The target is a 2Fe-2S ferredoxin from Rhodospirillaceae.

Target sequence: MPKIIFYKEQGMRTEIEVQPGQTLLEVAREHDIDIEGTCEGNLACATCHLIIDKDWSSKIPQATEDERDMLDLVNGLTVNSRLGCQIKVTDDLNGLIVFVPVAC

Starting nanobody, numbered sequentially along the chain: EVQLVESGGGLVQTGGSLRLSCTASGSLDDFALMGWYRQVPGTQYELVAGIVSYLGPTYEDSVKGRFTISRDNAKNTLYLQMNSLKPEDTGMYYCAGDLRANGRTSWGQGTQVTVSS

Computed backbone of the complex, before any changes:
Amino acid sequence: MPKIIFYKEQGMRTEIEVQPGQTLLEVAREHDIDIEGTCEGNLACATCHLIIDKDWSSKIPQATEDERDMLDLVNGLTVNSRLGCQIKVTDDLNGLIVFVPVAC
Amino acid sequence: EVQLVESGGGLVQTGGSLRLSCTASGSLDDFALMGWYRQVPGTQYELVAGIVSYLGPTYEDSVKGRFTISRDNAKNTLYLQMNSLKPEDTGMYYCAGDLRANGRTSWGQGTQVTVSS
């Protein structure tokens, strides 16, 4: 099972073994990683903002225009920012490092 | 393998200041989390202050406002400025970082901080 590594602002590191096919938002919610907001995974909001480690960005499908438009609403946007609802875990993502900013 | 070398510990009176330094043998950008830990009596290491990549600095509640973490990437050096020191700050302080490449934590040798009454 692919392992996803989450870092939070308080320096908390959480490693989670995940069944492929779940989104990063679903994984975070199932394991009580606090991603603020009411995002339902349909690009209705930008509250599932995550930062993908720079070494992993090329291994993830690029953000769509719709995702990029929603990301423009995010405070603290970075070049590696994505919406967690838009990234499905695959076996190729074993060891993926994700950073969880504090939601406003 | 990245090596971390601490310095700057010592004996200081209550209310005094110390600055800890941690020099890495490689780039500080190689770490997902890099920071200062202290050993709590009874075995546990606590993160005192850290820098999380992309997210910035974080501090243990007991040191907020008194300690400041910073880094100089050109010198591959992490700093901890410790002000308004208290006897309860006494302990062994370790520089450590989680390597992005393999997820393993590199530790320094530790530097003793002793705050006298």

Every structure and every effect on binding described here comes from computation, not experiment.

Q: Does the swap A101→R, in the binder's CDR3, impair binding?

A: No, predicted binding is left about the same. Neither side chain makes a lasting contact with the target, which probably explains the indifference. The parent sequence, meaning the best design so far, changes only when a design improves on it, so A101 stays.

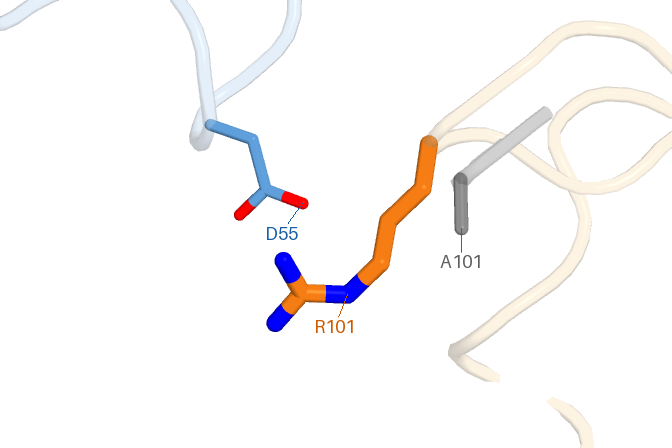
A101→R beside target D55, with the old side chain gray, the new one orange and the target's residue blue. Only one of the repeated predictions is pictured each time, with dashes for its possible hydrogen bonds; the discussion ignores those that don't recur across predictions.

Q: Do S53→F, Y54→R and R100→D give the target a stronger partner than the parent sequence?

A: No, the prediction is a far weaker one. In the parent sequence, S53 and Y54 of CDR2 rest against target F99, while R100 of CDR3 forms salt bridges with target D53 and D55. The new design has no reliable placement. Putting an acid opposite those acids may contribute, but the swaps cannot be separated.

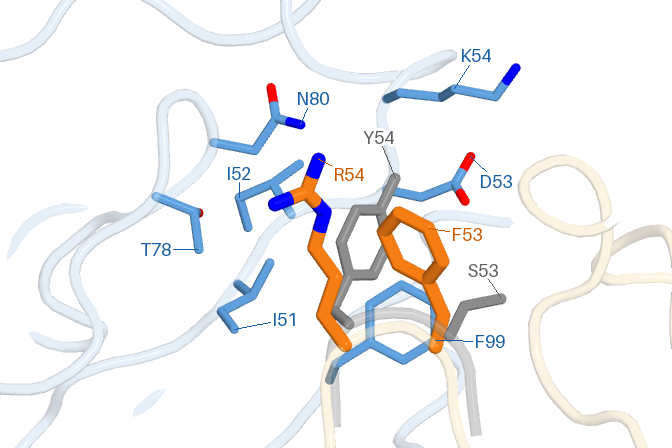
Y54→R and S53→F with target I51, D53, K54 and F99.

Q: What is the expected effect of S53→D on binding?

A: It is expected to diminish binding. The aspartate still touches target F99, but lies close to the target's own D53, and binder Y54 loses its contact with that residue. Repulsion between the two acids is the likely cause.

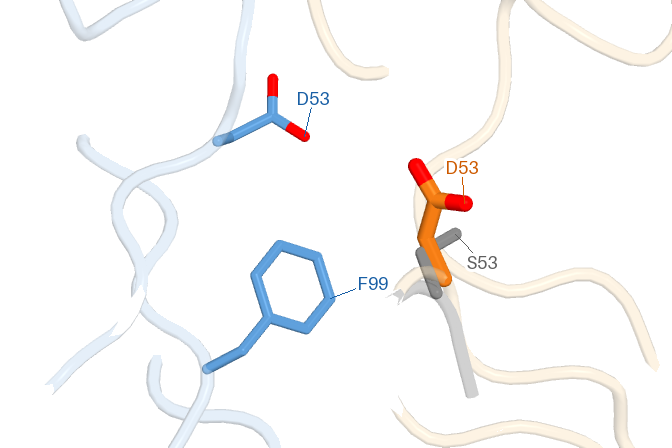
S53→D with target D53 and F99.

Q: Does L33→Y, in CDR1, raise, lower or preserve binding?

A: It lowers predicted binding. Tyrosine meets target Y7 and G11, just as leucine does. Elsewhere, binder D29 gains a salt bridge to target K54 and binder T58 a hydrogen bond to the backbone of target Q10, while binder L55 loses target E9. These mixed changes do not clearly explain the decline.

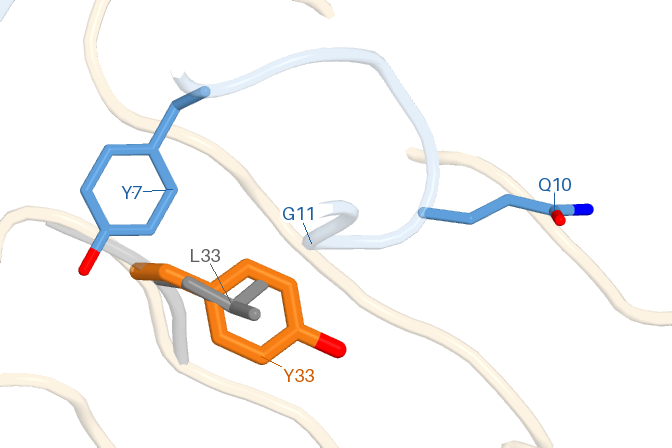
L33→Y with target Y7, Q10 and G11.

Q: Will Y54→K, R100→Y and G103→E let the binder engage the target more strongly?

A: No, it is predicted to engage far less strongly, and no dependable complex emerges. Binder Y54 normally lies against target I51, D53 and F99 and hydrogen-bonds to the backbone of target K54. Giving up both that ring and the salt bridges of binder R100 may remove too much support.

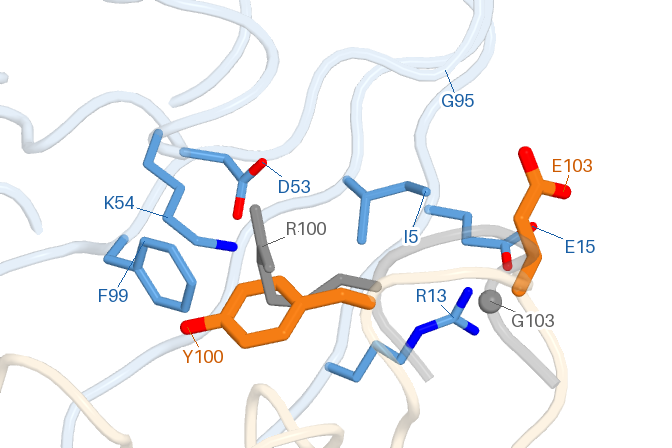
R100→Y and G103→E with target I5, R13, D53 and K54.

Q: Does V52→H, in CDR2, impair binding?

A: Yes, predicted binding is severely impaired. Valine offers target F99 a compact, nonpolar surface, and with histidine the binder finds no convincing position. The larger, more polar ring probably fits poorly beside the phenylalanine.

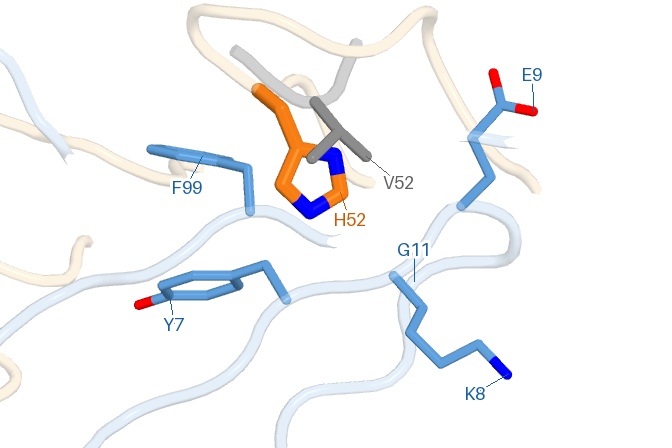
V52→H with target Y7, E9 and F99.

Q: Do the CDR2 swaps Y54→G, L55→I and T58→S make a stronger partner than the parent sequence?

A: No, a much weaker one is predicted. In the parent sequence, L55 nestles among target K8, E9, F99, V100 and P101, while T58 touches target Q10 and hydrogen-bonds to the backbone of target E9. The new contacts are uncertain. Removing the tyrosine ring is plausibly costly, though any of the swaps could contribute.

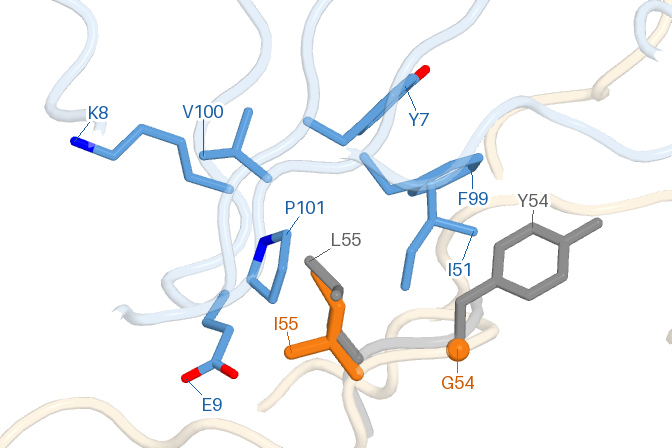
L55→I and Y54→G, overlaid on the parent sequence's pose, with target E9, I51, F99 and P101.

Q: What should we expect from S53→T, L55→I and R100→F?

A: We should expect greatly diminished binding. Threonine keeps the contact with target F99, but isoleucine reaches only F99 and P101, letting go of target K8, E9 and V100. Phenylalanine trades arginine's salt bridges for packing against target D53, I97 and F99, which apparently fails to cover the combined losses.

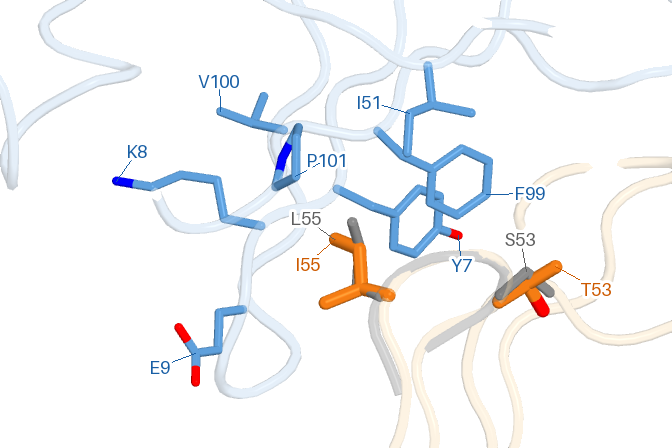
L55→I and S53→T with target K8, E9, F99, V100 and P101.

Q: Do D29→N, Y54→G and L55→P raise, lower or preserve binding?

A: They lower predicted binding sharply, leaving no trustworthy arrangement of the pair. Binder D29, in CDR1, only grazes target K54, so suspicion falls on CDR2. Glycine and proline there strip away much of the surface that covers target F99, and may also reshape the loop.

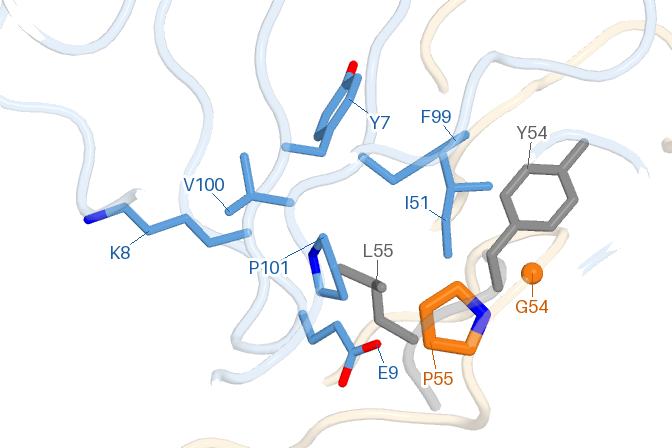
L55→P and Y54→G with target I51, F99, V100 and P101.

Q: Will A32→F, L55→H and G103→D let the binder hold the target more tightly?

A: No, the modelled hold is far looser, and the binder's position is unresolved. Binder A32, in CDR1, sits against target Y7 and F99, where another ring might be crowded. The other swaps bring polarity to a packing site and charge to CDR3, so no single cause can be assigned.

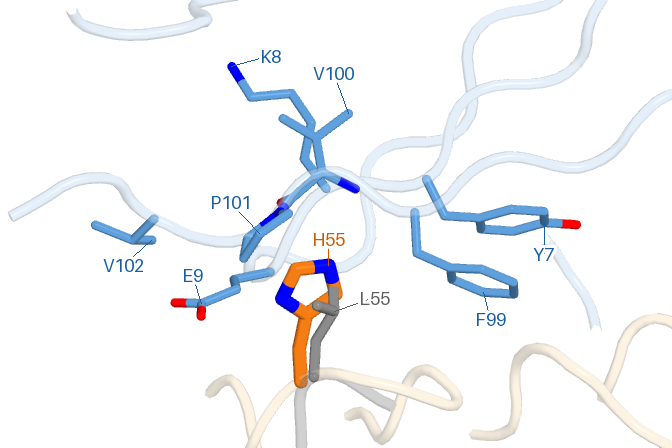
L55→H, overlaid on the parent sequence's pose, with target E9, F99, V100 and P101.

Q: Do D29→E, S53→R and L55→R impair binding?

A: Yes, computed binding suffers badly, and the design does not settle reliably on the target. Arginines might seem to suit nearby target D53 and E9. But the serine and leucine they replace both lie against target F99, where long, charged side chains are probably hard to accommodate.

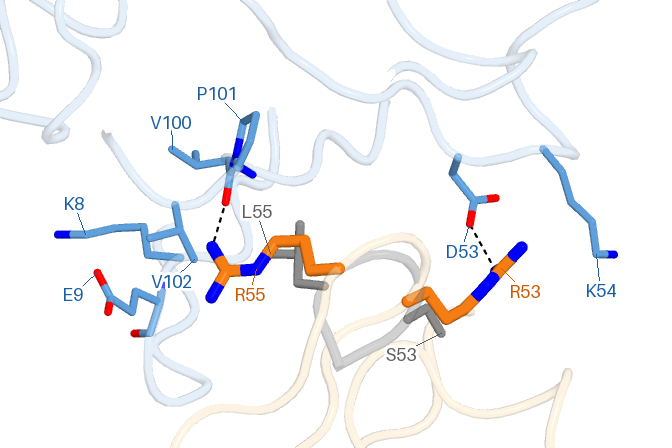
L55→R and S53→R with target E9, D53, K54 and P101.

Q: Does L55→M alone give the target a stronger partner than the parent sequence?

A: No, it is predicted to be far weaker. Methionine retains target F99 and V100 but loses K8, E9 and P101. Next door, binder Y54 gives up target D53 and gains a hydrogen bond to target N80. Hydrophobicity alone seems insufficient here; leucine's branched shape probably matters.

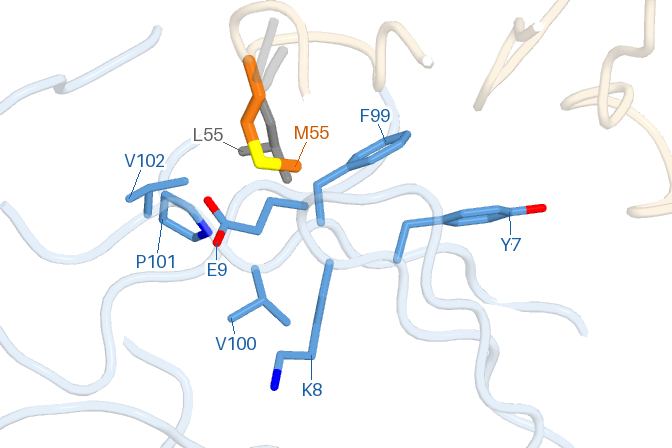
L55→M with target K8, E9, F99, V100 and P101.

Q: What is the expected effect of Y54→Q, D98→V and R100→Y?

A: Binding is expected to fall steeply. Binder D98, in CDR3, leans on target Y7, hydrogen-bonds to it and forms a salt bridge with target R13. Valine can make neither polar interaction. With binder Y54 and R100 also gone and no credible complex to inspect, its share of the loss is unknown.

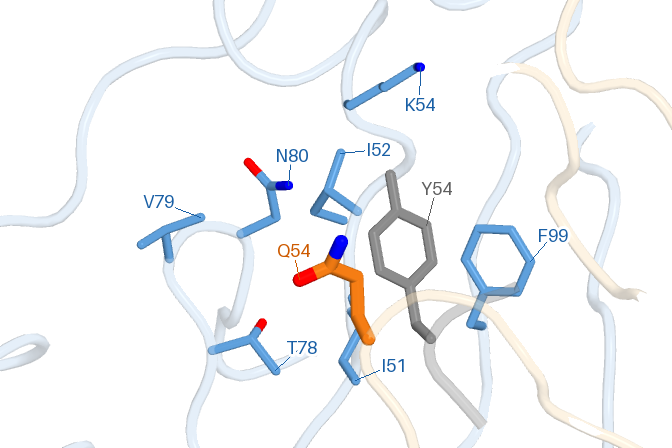
Y54→Q with target I51, K54, N80 and F99.

Q: Does L55→N raise, lower or preserve binding?

A: It lowers predicted binding drastically, and the binder can no longer be placed with confidence. Asparagine branches much as leucine does, but is polar. Taken with the methionine result, this suggests that the patch around target F99, V100 and P101 needs both the shape and the nonpolar surface.

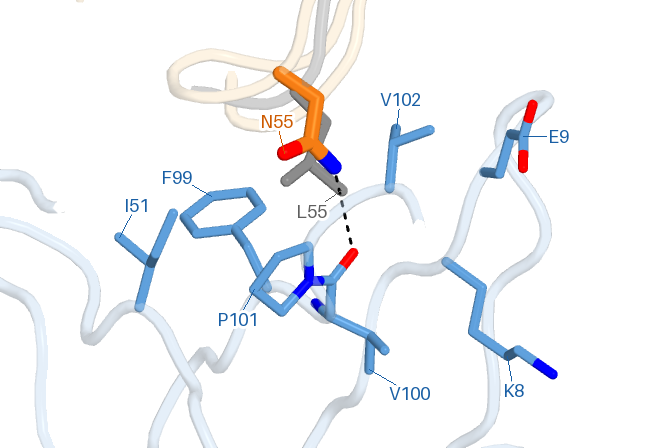
L55→N with target E9, F99, V100 and P101.

Q: Will G103→L, in CDR3, let the binder engage the target more strongly?

A: Yes, it is predicted to engage more strongly. Glycine contributes only a backbone hydrogen bond to target R13. Leucine keeps that bond and adds packing against target I5, R13 and I97, probably covering hydrophobic surface that glycine leaves bare. L103 becomes part of the parent sequence.

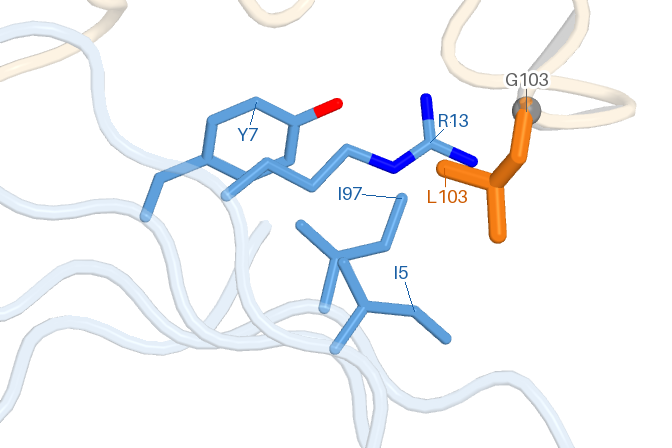
G103→L with target I5, Y7, R13 and I97.

Q: Do S53→Y, R100→N and T105→V impair binding relative to this new parent sequence?

A: Yes, predicted binding is heavily impaired. Tyrosine still meets target F99, and valine loses threonine's glancing contact with target R13. Asparagine replaces arginine's salt bridges with a hydrogen bond to target D53. Binder V52 and Y54 pick up target E9 and N80, respectively, but lost charge pairing or bulk at binder position 53 may outweigh those gains.

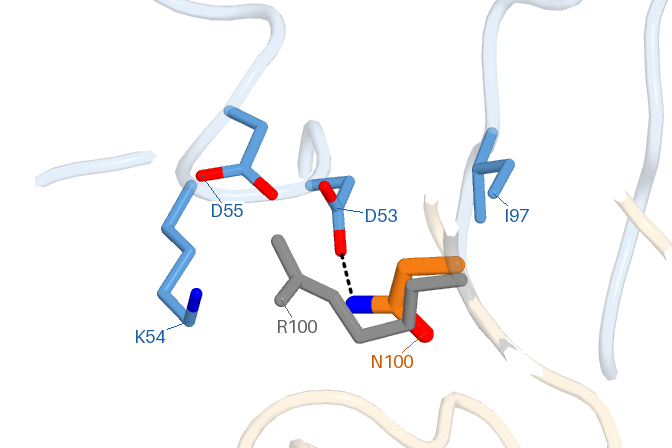
R100→N with target D53, K54, D55 and I97.

Q: Do A32→L, S53→A and A101→R give the target a stronger partner than the parent sequence?

A: Yes, a stronger partner is predicted, and all three swaps are kept. Binder L32 holds on to target Y7 and F99 and reaches I97 as well. Binder A53 stays against target F99, while R101 again finds no stable partner. Meanwhile, binder L55 loses target K8, and binder R100 shifts its packing from target K54 to D53 and loses its salt bridge to D55. Extra hydrophobic contact is a plausible source of the gain, but neither A32→L nor S53→A is tested alone.

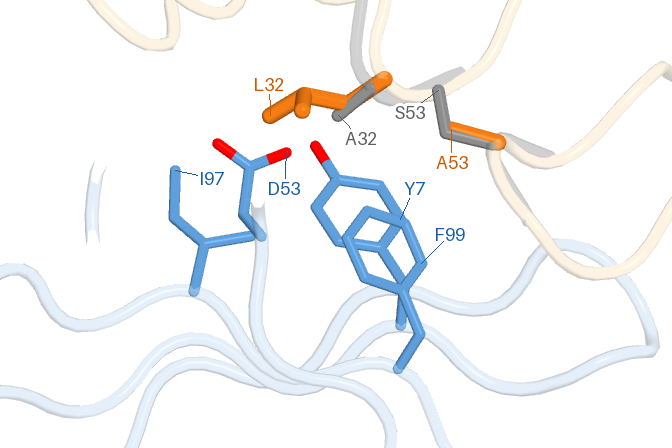
A32→L and S53→A with target Y7, D53, I97 and F99.

The best design overall carries A32→L, S53→A, A101→R and G103→L. Its interface is modelled with confidence, and its predicted binding is far better than that of the starting nanobody.

Final sequence: EVQLVESGGGLVQTGGSLRLSCTASGSLDDFLLMGWYRQVPGTQYELVAGIVAYLGPTYEDSVKGRFTISRDNAKNTLYLQMNSLKPEDTGMYYCAGDLRRNLRTSWGQGTQVTVSS

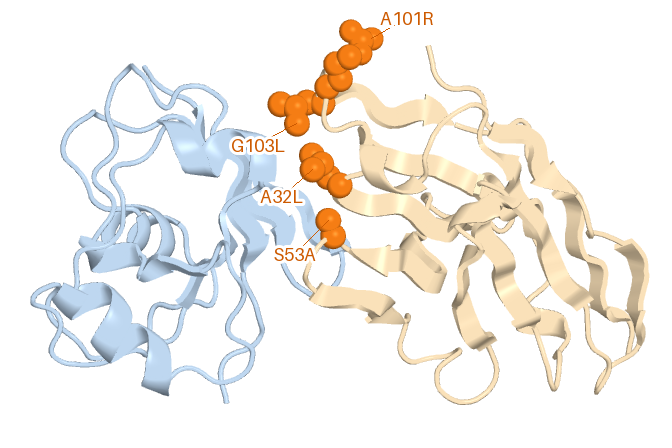
The whole final complex, with the target pale blue, the binder pale orange and the side chains that differ from the start as orange spheres.

What, then, does this target want from a binder? The predictions favor closely fitted, largely nonpolar contact around target F99. CDR2 supplies it with a compact V52, a small, uncharged residue at 53, an aromatic Y54 and leucine at 55. They also favor extending that contact toward target I5 and I97, through leucine at binder position 103 and, less certainly, at 32. Alongside, the best design keeps binder D98 paired with target Y7 and R13, and binder R100 with target D53, although the evidence for these two and for Y54 comes only from combined swaps.

On the binder, the predictions argue against histidine at 52, an acid at 53, tyrosine at 33 and replacing L55, even with something as similar as methionine.